Scientist: What is the target?

Colleague: NovJ, a bacterial short-chain reductase. The site combines helical surfaces with nearby loops, and the binder is a nanobody.

Scientist: Here is the target sequence: MQTQQRCDLTGMVALVTGAGGGLGPFIARALAEAGATVAVNDRTLERTTATVEELRRAGFAVEGFPADVTDSAQVDQLIQHVVERFGQLDILVNKAEAHGSGCRSDEVTDEEWEAVLAVNVHAPFYLSRAAVRHMRQRRFGRIIHVSHITAIRTSVLNGVAYVATKEALYGLTRHLSIEVAQHGITVNAILPGFIVTPKLVSEWGEERIARLAETIPALRAGTPEEVAALVVFLASREAGYITGAAIPIDGAVSVVPGARNNPEAAFA

And the starting nanobody: EVKLVESGGGLVQPGGSLRLSCAASGSRPRFLFEGWYRQTPGKQRDLVADIFFGGGTLYGDSVKGRFTISRDNTKNTVYLQMNSLKPEDTAVYYCYGLTASSTRYWGQGTQVTVSS

Co-folded model of the target and the binder:
Amino acid sequence: MQTQQRCDLTGMVALVTGAGGGLGPFIARALAEAGATVAVNDRTLERTTATVEELRRAGFAVEGFPADVTDSAQVDQLIQHVVERFGQLDILVNKAEAHGSGCRSDEVTDEEWEAVLAVNVHAPFYLSRAAVRHMRQRRFGRIIHVSHITAIRTSVLNGVAYVATKEALYGLTRHLSIEVAQHGITVNAILPGFIVTPKLVSEWGEERIARLAETIPALRAGTPEEVAALVVFLASREAGYITGAAIPIDGAVSVVPGARNNPEAAFA
Amino acid sequence: EVKLVESGGGLVQPGGSLRLSCAASGSRPRFLFEGWYRQTPGKQRDLVADIFFGGGTLYGDSVKGRFTISRDNTKNTVYLQMNSLKPEDTAVYYCYGLTASSTRYWGQGTQVTVSS
């Protein structure tokens, strides 16, 4: 028997939201390398262009799908378009996110609060609701929410709206997982810590990155490829018994003892 | 909207000292890194010093041992103590802040001139 690679996604269709930037291009690439057809979503088609062109040049089955995922009607259309184009939807990665200002909680505006909720909570719900309708009929699905380590280890640097919304994803994860497990659908959250992309290196410089990495028990940032590898595994048939989970990928930051030595305490 | 405002610039003789201050007006985000850049005409802004939210500091090679960055958290103010000033230190000095989400904020700049 020819060795079959584990986590083979051949014949599957994946949708990755907010995939024009951040971890999105790495997740899209890893899914495509594993054999999936990948729908790359971002707010506009232009924001998908670099990701789509790079991956199509490499020979992968990838297309751009613009939609504002904070608009539930656009979400319904997005899911319908993916299914019409590719015949199915097997994997949903809710990666689109918004950051807040990082201001103190008593200085956060209603506008900021509502904007962060719309992207980080409402959109994953709209997308998951629409995706389940298709996955249920095929009795297979993989829903992966990209949360953050602040969902289980608070950081004042990210701001209250970001922290609250990333924690809310775990409630959505647990509840939906129970409802859909009998249909062969899993729902999980991944909780990245400090992950460094080439863009972040260009923006911060290696010295600043090293300074933050020194606060992590692993003494380094994680790579986007490490996060993407977890996504591919959770998307695979092999991960079918993992559901309702919140899985840290953070170099042990979330389990560090001792709040007294927390440098963020000086800002609180 | 936050605005970073520098003060303490001016004219000084070689070997002299100045202390720059940077304060914020408006709602100030918590910065992961904050500090100072400088720019001479026709050149890119160069890092002078920054301070990590955990207290560590970083200095440009040309200012090590002569400049000291510090922060007063009660006043939300970042200071740059500049000693043993040289004509080469003549520049516009910009306060900056960098958030965890990689947003940069800049002050309007303050002129420092070192000449006899």

Colleague: Numbering runs sequentially along each chain, not by an antibody scheme. Every structure and binding effect here is computed, not measured. Mutations are always in the binder, and each design is made from the incumbent, the best so far.

Scientist: Is Ser101 to Gly predicted to out-bind the starting design?

Colleague: No, it falls short. This CDR3 serine rests against the target's His99, which glycine hardly reaches. Losing that contact, or loosening the loop, may be the cost.

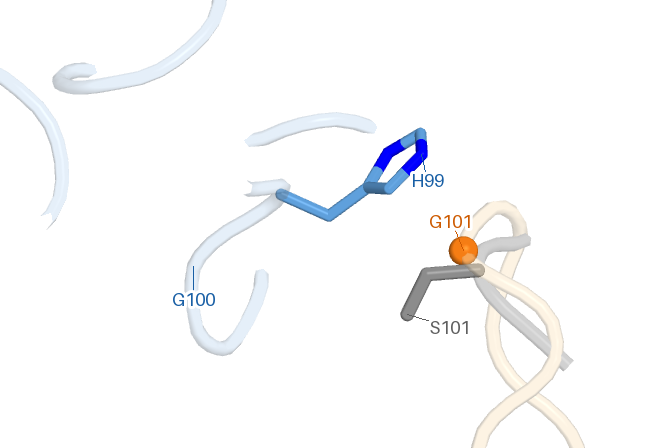
Ser101 to Gly near target His99 and Gly100, with old side chains gray, new ones orange and target residues blue. Here and below, any dashes link polar atoms that lie close in one sampled model; the text follows the consensus of the predictions, so the two can differ.

Scientist: Do Phe33 to Tyr, Asp50 to Trp and Ala100 to Trp disrupt the predicted association?

Colleague: Yes, severely, leaving no reliable pose. CDR1's Phe33 lay against the target's Trp204, Arg208 and Arg211, and CDR2's Asp50 formed a salt bridge with Arg208. Tryptophan removes that charge, a plausible cause, though added bulk at CDR3's Ala100 could also matter.

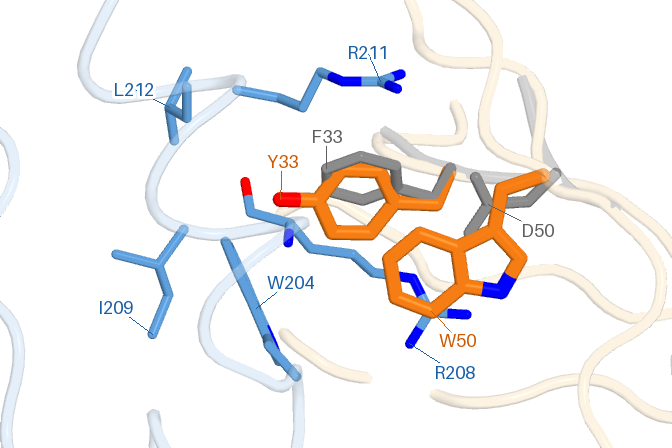
Phe33 to Tyr and Asp50 to Trp, laid onto the earlier pose, near target Trp204, Arg208 and Arg211.

Scientist: Can Phe31 to Arg, Phe33 to Tyr and Phe53 to Ser be regarded as beneficial?

Colleague: No, they are predicted to be highly detrimental, with no dependable placement. Phe31 grazed the target's Leu157, while CDR2's Phe53 covered Leu157 and Phe267. Polar replacements may suit that greasy patch poorly. Tyr33 appears in both collapsed designs, but never alone.

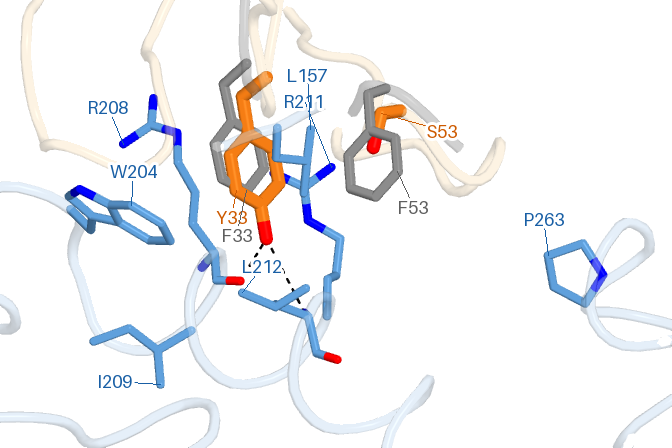
Phe33 to Tyr and Phe53 to Ser near target Leu157, Trp204 and Arg208.

Scientist: Should I prioritize Arg30 to Tyr, Phe31 to Tyr and Arg104 to Ser?

Colleague: Yes, predicted binding rises, and this becomes the incumbent. In CDR1, Tyr30 keeps the backbone hydrogen bond to the target's Gly102 and the packing on its Arg104 and Val156, while adding Cys103 and Leu157. Tyr31 still only grazes Leu157. In CDR3, Ser104 gives up a hydrogen bond to the target's Glu203 backbone but removes a positive charge near its Arg208. Broader packing and less repulsion could both contribute.

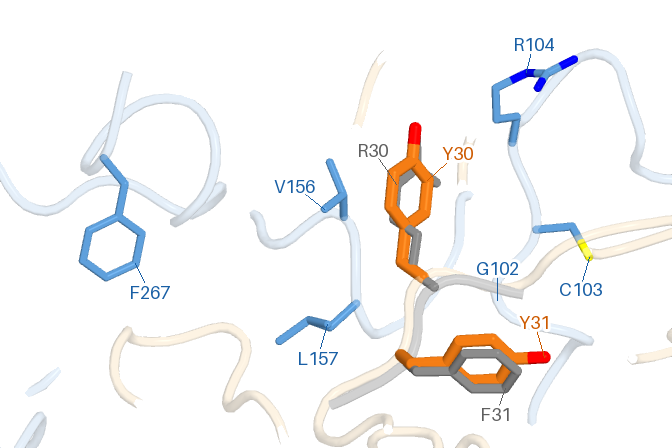
Arg30 to Tyr and Phe31 to Tyr near target Gly102, Cys103, Val156 and Leu157.

Scientist: If a design with Gly56 to Phe, Leu58 to Phe and Leu98 to Phe were built, would it beat the incumbent?

Colleague: Probably not; it is predicted to fall far short. In CDR2, position 56 loses its backbone hydrogen bond to the target's Arg211, and position 58 moves from Glu207 to Arg211. CDR3's Phe98 keeps the target's Trp204 but loses Arg208, as does the framework's Tyr37. Three new rings may crowd this helical face.

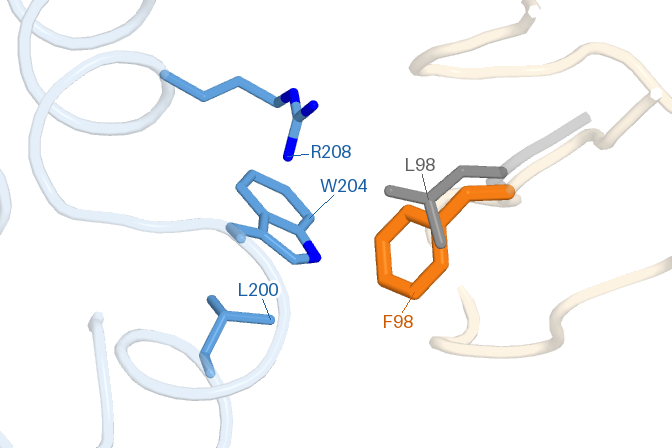
Leu98 to Phe near target Leu200, Trp204 and Arg208.

Scientist: Characterise the predicted outcome of Ser102 to Arg.

Colleague: Impaired binding. This CDR3 serine hydrogen-bonded to the target's Glu203 and Trp204. Arginine instead makes a salt bridge to Glu203 and lies against Leu200 and Trp204. That looks attractive, but may not repay the cost of desolvating and ordering a long side chain.

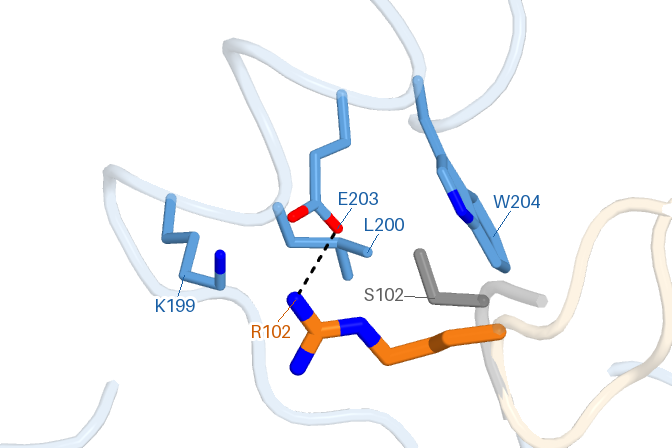
Ser102 to Arg near target Leu200, Glu203 and Trp204.

Scientist: Can Pro29 to Phe, Ser101 to Gly and Ser102 to Phe together out-bind the incumbent?

Colleague: No, the prediction falls short. CDR1's Phe29 adds the target's Gly102 to proline's contact with Cys103, but the pose shifts. Phe102 trades hydrogen bonds for packing on the target's His99, Leu200 and Trp204, while Gly101 largely leaves His99. The extra nonpolar contact apparently doesn't compensate.

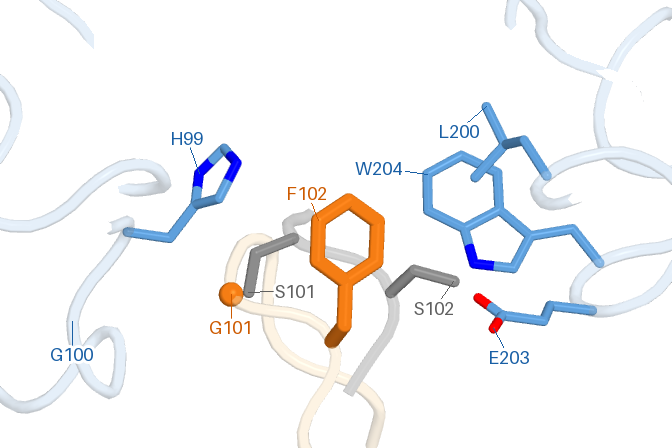
Ser102 to Phe and Ser101 to Gly near target His99, Leu200 and Trp204.

Scientist: Do Pro29 to Val, Ser101 to Gly and Ser102 to Arg disrupt association?

Colleague: Yes, it is predicted to weaken. Val29 meets the target's Gly102 instead of Cys103, Gly101 only brushes His99, and Arg102 replaces its hydrogen bonds with packing, this time without a salt bridge. Both CDR3 mutations have already fared poorly alone.

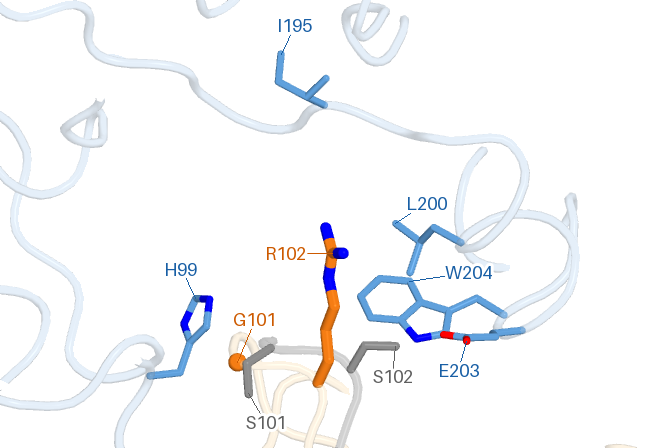
Ser102 to Arg and Ser101 to Gly near target His99, Glu203 and Trp204.

Scientist: Are Arg28 to Tyr, Gly55 to Gln and Leu98 to Phe beneficial?

Colleague: No, they are strongly detrimental in the prediction, and no credible pose emerges. CDR1's Arg28 made a backbone hydrogen bond with the target's Glu107, CDR2's Gly55 had no lasting contact, and Leu98 sat against the target's Trp204 and Arg208. Phe98 recurs in a large loss, though the blame can't be divided.

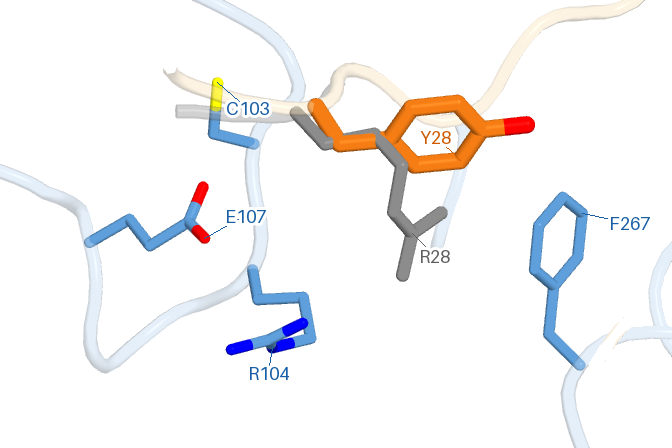
Arg28 to Tyr near target Cys103, Arg104 and Glu107.

Scientist: Should I prioritize Tyr30 to Ile, Tyr31 to Lys and Ile51 to Glu?

Colleague: No, predicted binding falls. Ile30 keeps the backbone bond and the target's Val156 and Leu157, and gains Phe267, but loses Cys103 and Arg104. Lys31 and CDR2's Glu51 lose faint contacts with the target's Leu157 and Arg211, respectively. The missing ring may matter, as may two charges with no target partner.

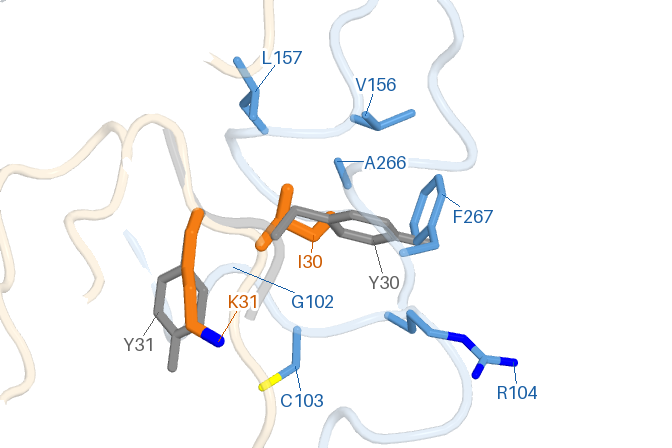
Tyr30 to Ile and Tyr31 to Lys near target Cys103, Arg104, Val156 and Leu157.

Scientist: Would a design with Pro29 to Val, Ser102 to Gly and Ser104 to Lys beat the incumbent?

Colleague: Probably not; it is expected to bind less well. Val29 touches the target's Gly102 and Cys103, but Gly102 in the binder loses serine's hydrogen bonds. Lys104 regains the bond to the target's Glu203 backbone while returning a positive charge beside Arg208, plausibly a poor exchange.

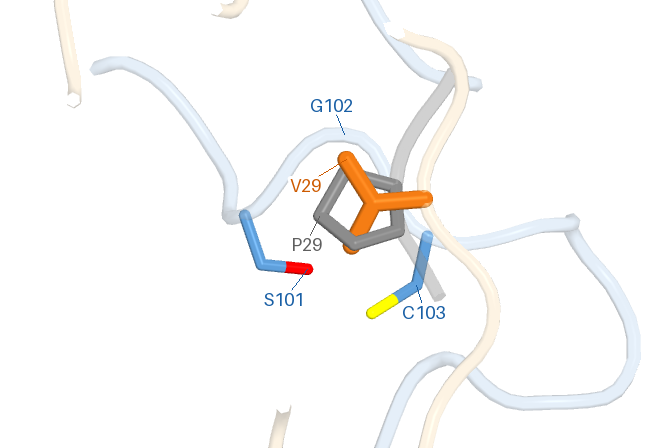
Pro29 to Val near target Ser101, Gly102 and Cys103.

Scientist: Characterise the outcome of Pro29 to Val alone.

Colleague: Impaired binding is predicted. Valine keeps the target's Cys103 and adds Gly102, although the binder's Tyr30 slips off Cys103. The contacts don't clearly explain the loss. Perhaps proline's rigidity holds CDR1 in shape, which fits every replacement tried here.

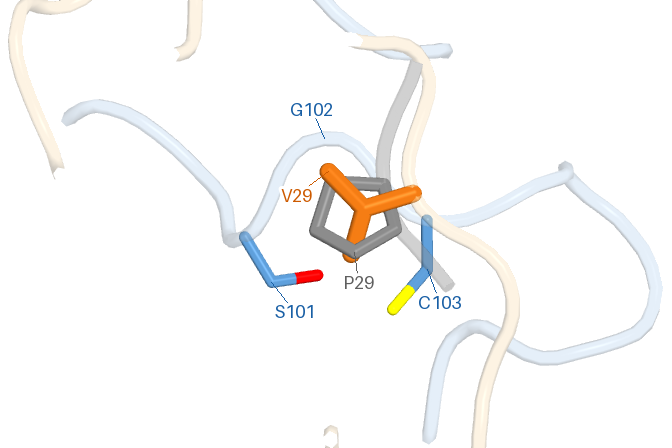
Pro29 to Val beside target Gly102 and Cys103.

Scientist: Can Ser27 to Tyr, Ser101 to Arg and Ser102 to Thr out-bind the incumbent?

Colleague: No, they are predicted to fall far short, without a trustworthy pose. CDR1's Ser27 only skimmed the target's Cys103 and Glu107, while the CDR3 serines engaged His99, Glu203 and Trp204. All three side chains grow, so crowding is possible, but no culprit is isolated.

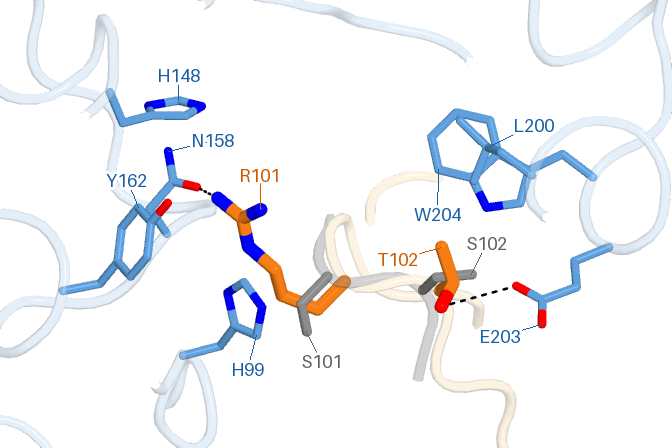
Ser101 to Arg and Ser102 to Thr near target His99, Glu203 and Trp204.

Scientist: Does Phe53 to Val disrupt association?

Colleague: No, predicted association is about the same, and the incumbent stays. Valine loses the target's Val156 but keeps Leu157, and the binder's Leu32 picks up the target's Leu212. A smaller hydrophobic side chain seems sufficient.

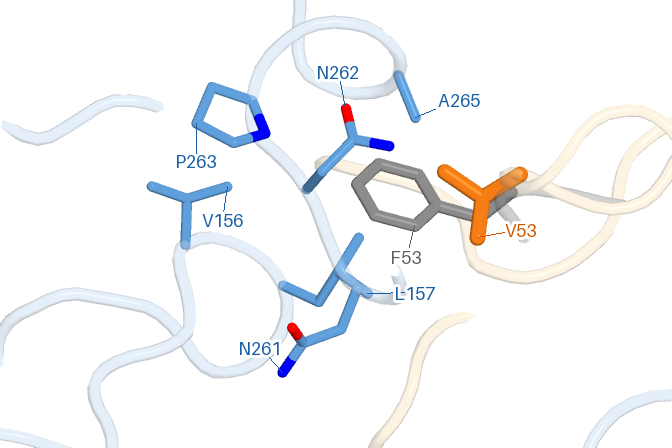
Phe53 to Val near target Val156 and Leu157.

Scientist: Can Leu32 to Phe be regarded as beneficial?

Colleague: No, it is predicted to be very detrimental. This CDR1 leucine sat against the target's Trp204, and the ring also reaches Leu157 and Leu212. Meanwhile the binder's Phe33 and Asp50 lose the target's Arg211, and Phe52 loses Thr215. The extra bulk may wedge the surfaces apart.

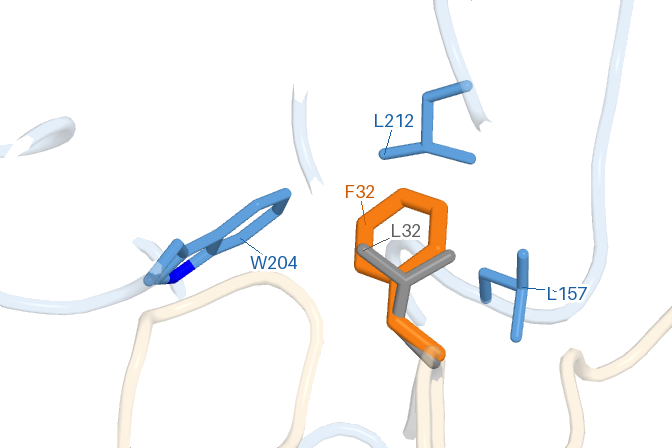
Leu32 to Phe near target Leu157, Trp204 and Leu212.

Scientist: Should I prioritize Leu98 to Val?

Colleague: Yes, predicted binding rises, making this the incumbent. Valine keeps the target's Trp204 and releases Arg208. The binder's Leu32 gains the target's Leu212, and Arg28 gains packing and a backbone hydrogen bond with the target's Arg104. Phe33 and Asp50 lose Arg211 here too, so those contacts seem dispensable. A smaller residue may let the binder settle better, consistent with both Phe98 designs doing badly.

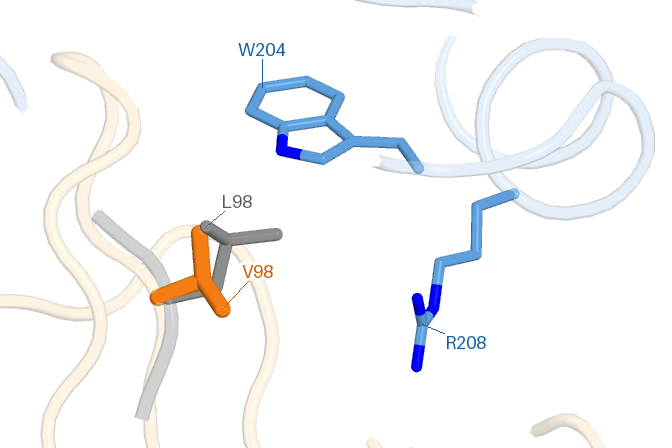
Leu98 to Val near target Trp204 and Arg208.

Scientist: Would Gly55 to His beat the incumbent?

Colleague: Probably not; it is predicted to be far weaker. Glycine had no lasting contact, whereas histidine makes a backbone hydrogen bond to the target's Arg211 and touches Thr215. Yet the distant Arg28 loses its hold on the target's Arg104. The CDR2 turn may need glycine's backbone freedom, which would also fit the Gln55 design.

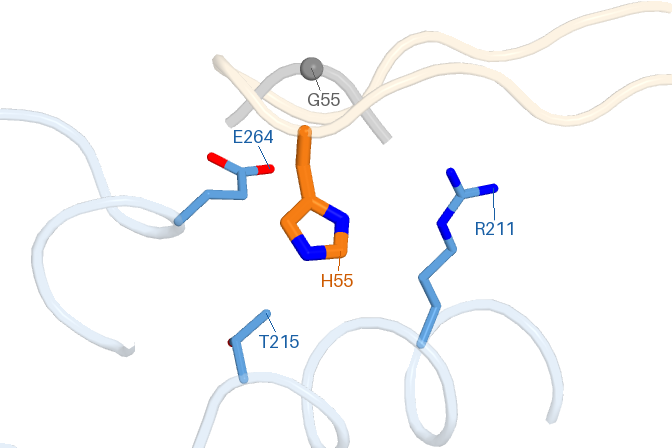
Gly55 to His near target Arg211, Thr215 and Glu264.

Scientist: Which design is best overall?

Colleague: The one carrying Arg30 to Tyr, Phe31 to Tyr, Arg104 to Ser and Leu98 to Val. It is predicted to bind far better than the start, with moderate confidence in its interface.

Its sequence is: EVKLVESGGGLVQPGGSLRLSCAASGSRPYYLFEGWYRQTPGKQRDLVADIFFGGGTLYGDSVKGRFTISRDNTKNTVYLQMNSLKPEDTAVYYCYGVTASSTSYWGQGTQVTVSS

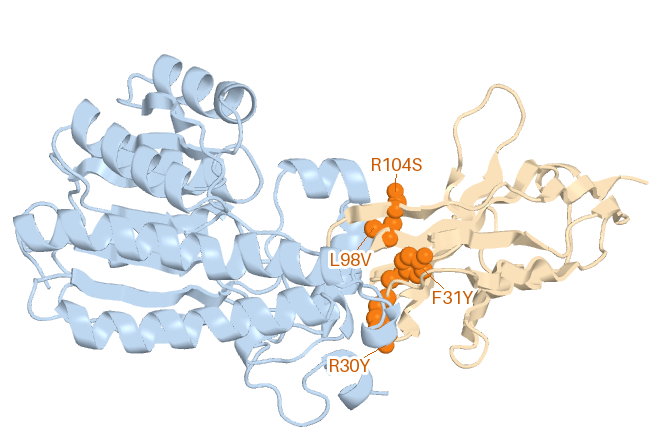
The final complex, with the target pale blue, the binder pale orange and side chains differing from the start as orange spheres.

Scientist: So what does this target want from a binder?

Colleague: The predictions favor Leu32, Phe33 and a compact Val98 around the target's Trp204. Its Arg208 takes a salt bridge from Asp50 and hydrogen bonds from Tyr37 and Tyr96, while Phe52 and Leu58 cover the surrounding helix. Tyr30 bridges the target's Gly102 loop and the Val156 and Leu157 patch, where either phenylalanine or valine serves at binder position 53, and Arg28 pairs with the target's Glu107.

They also favor keeping the binder's Pro29, Gly55, Ser101 and Ser102, although Ser102 makes no steady contact in the final model. Avoid phenylalanine at 32 and, less certainly, phenylalanine at 98 or a positive charge at 104. Extra contacts from larger side chains often came with weaker predicted binding.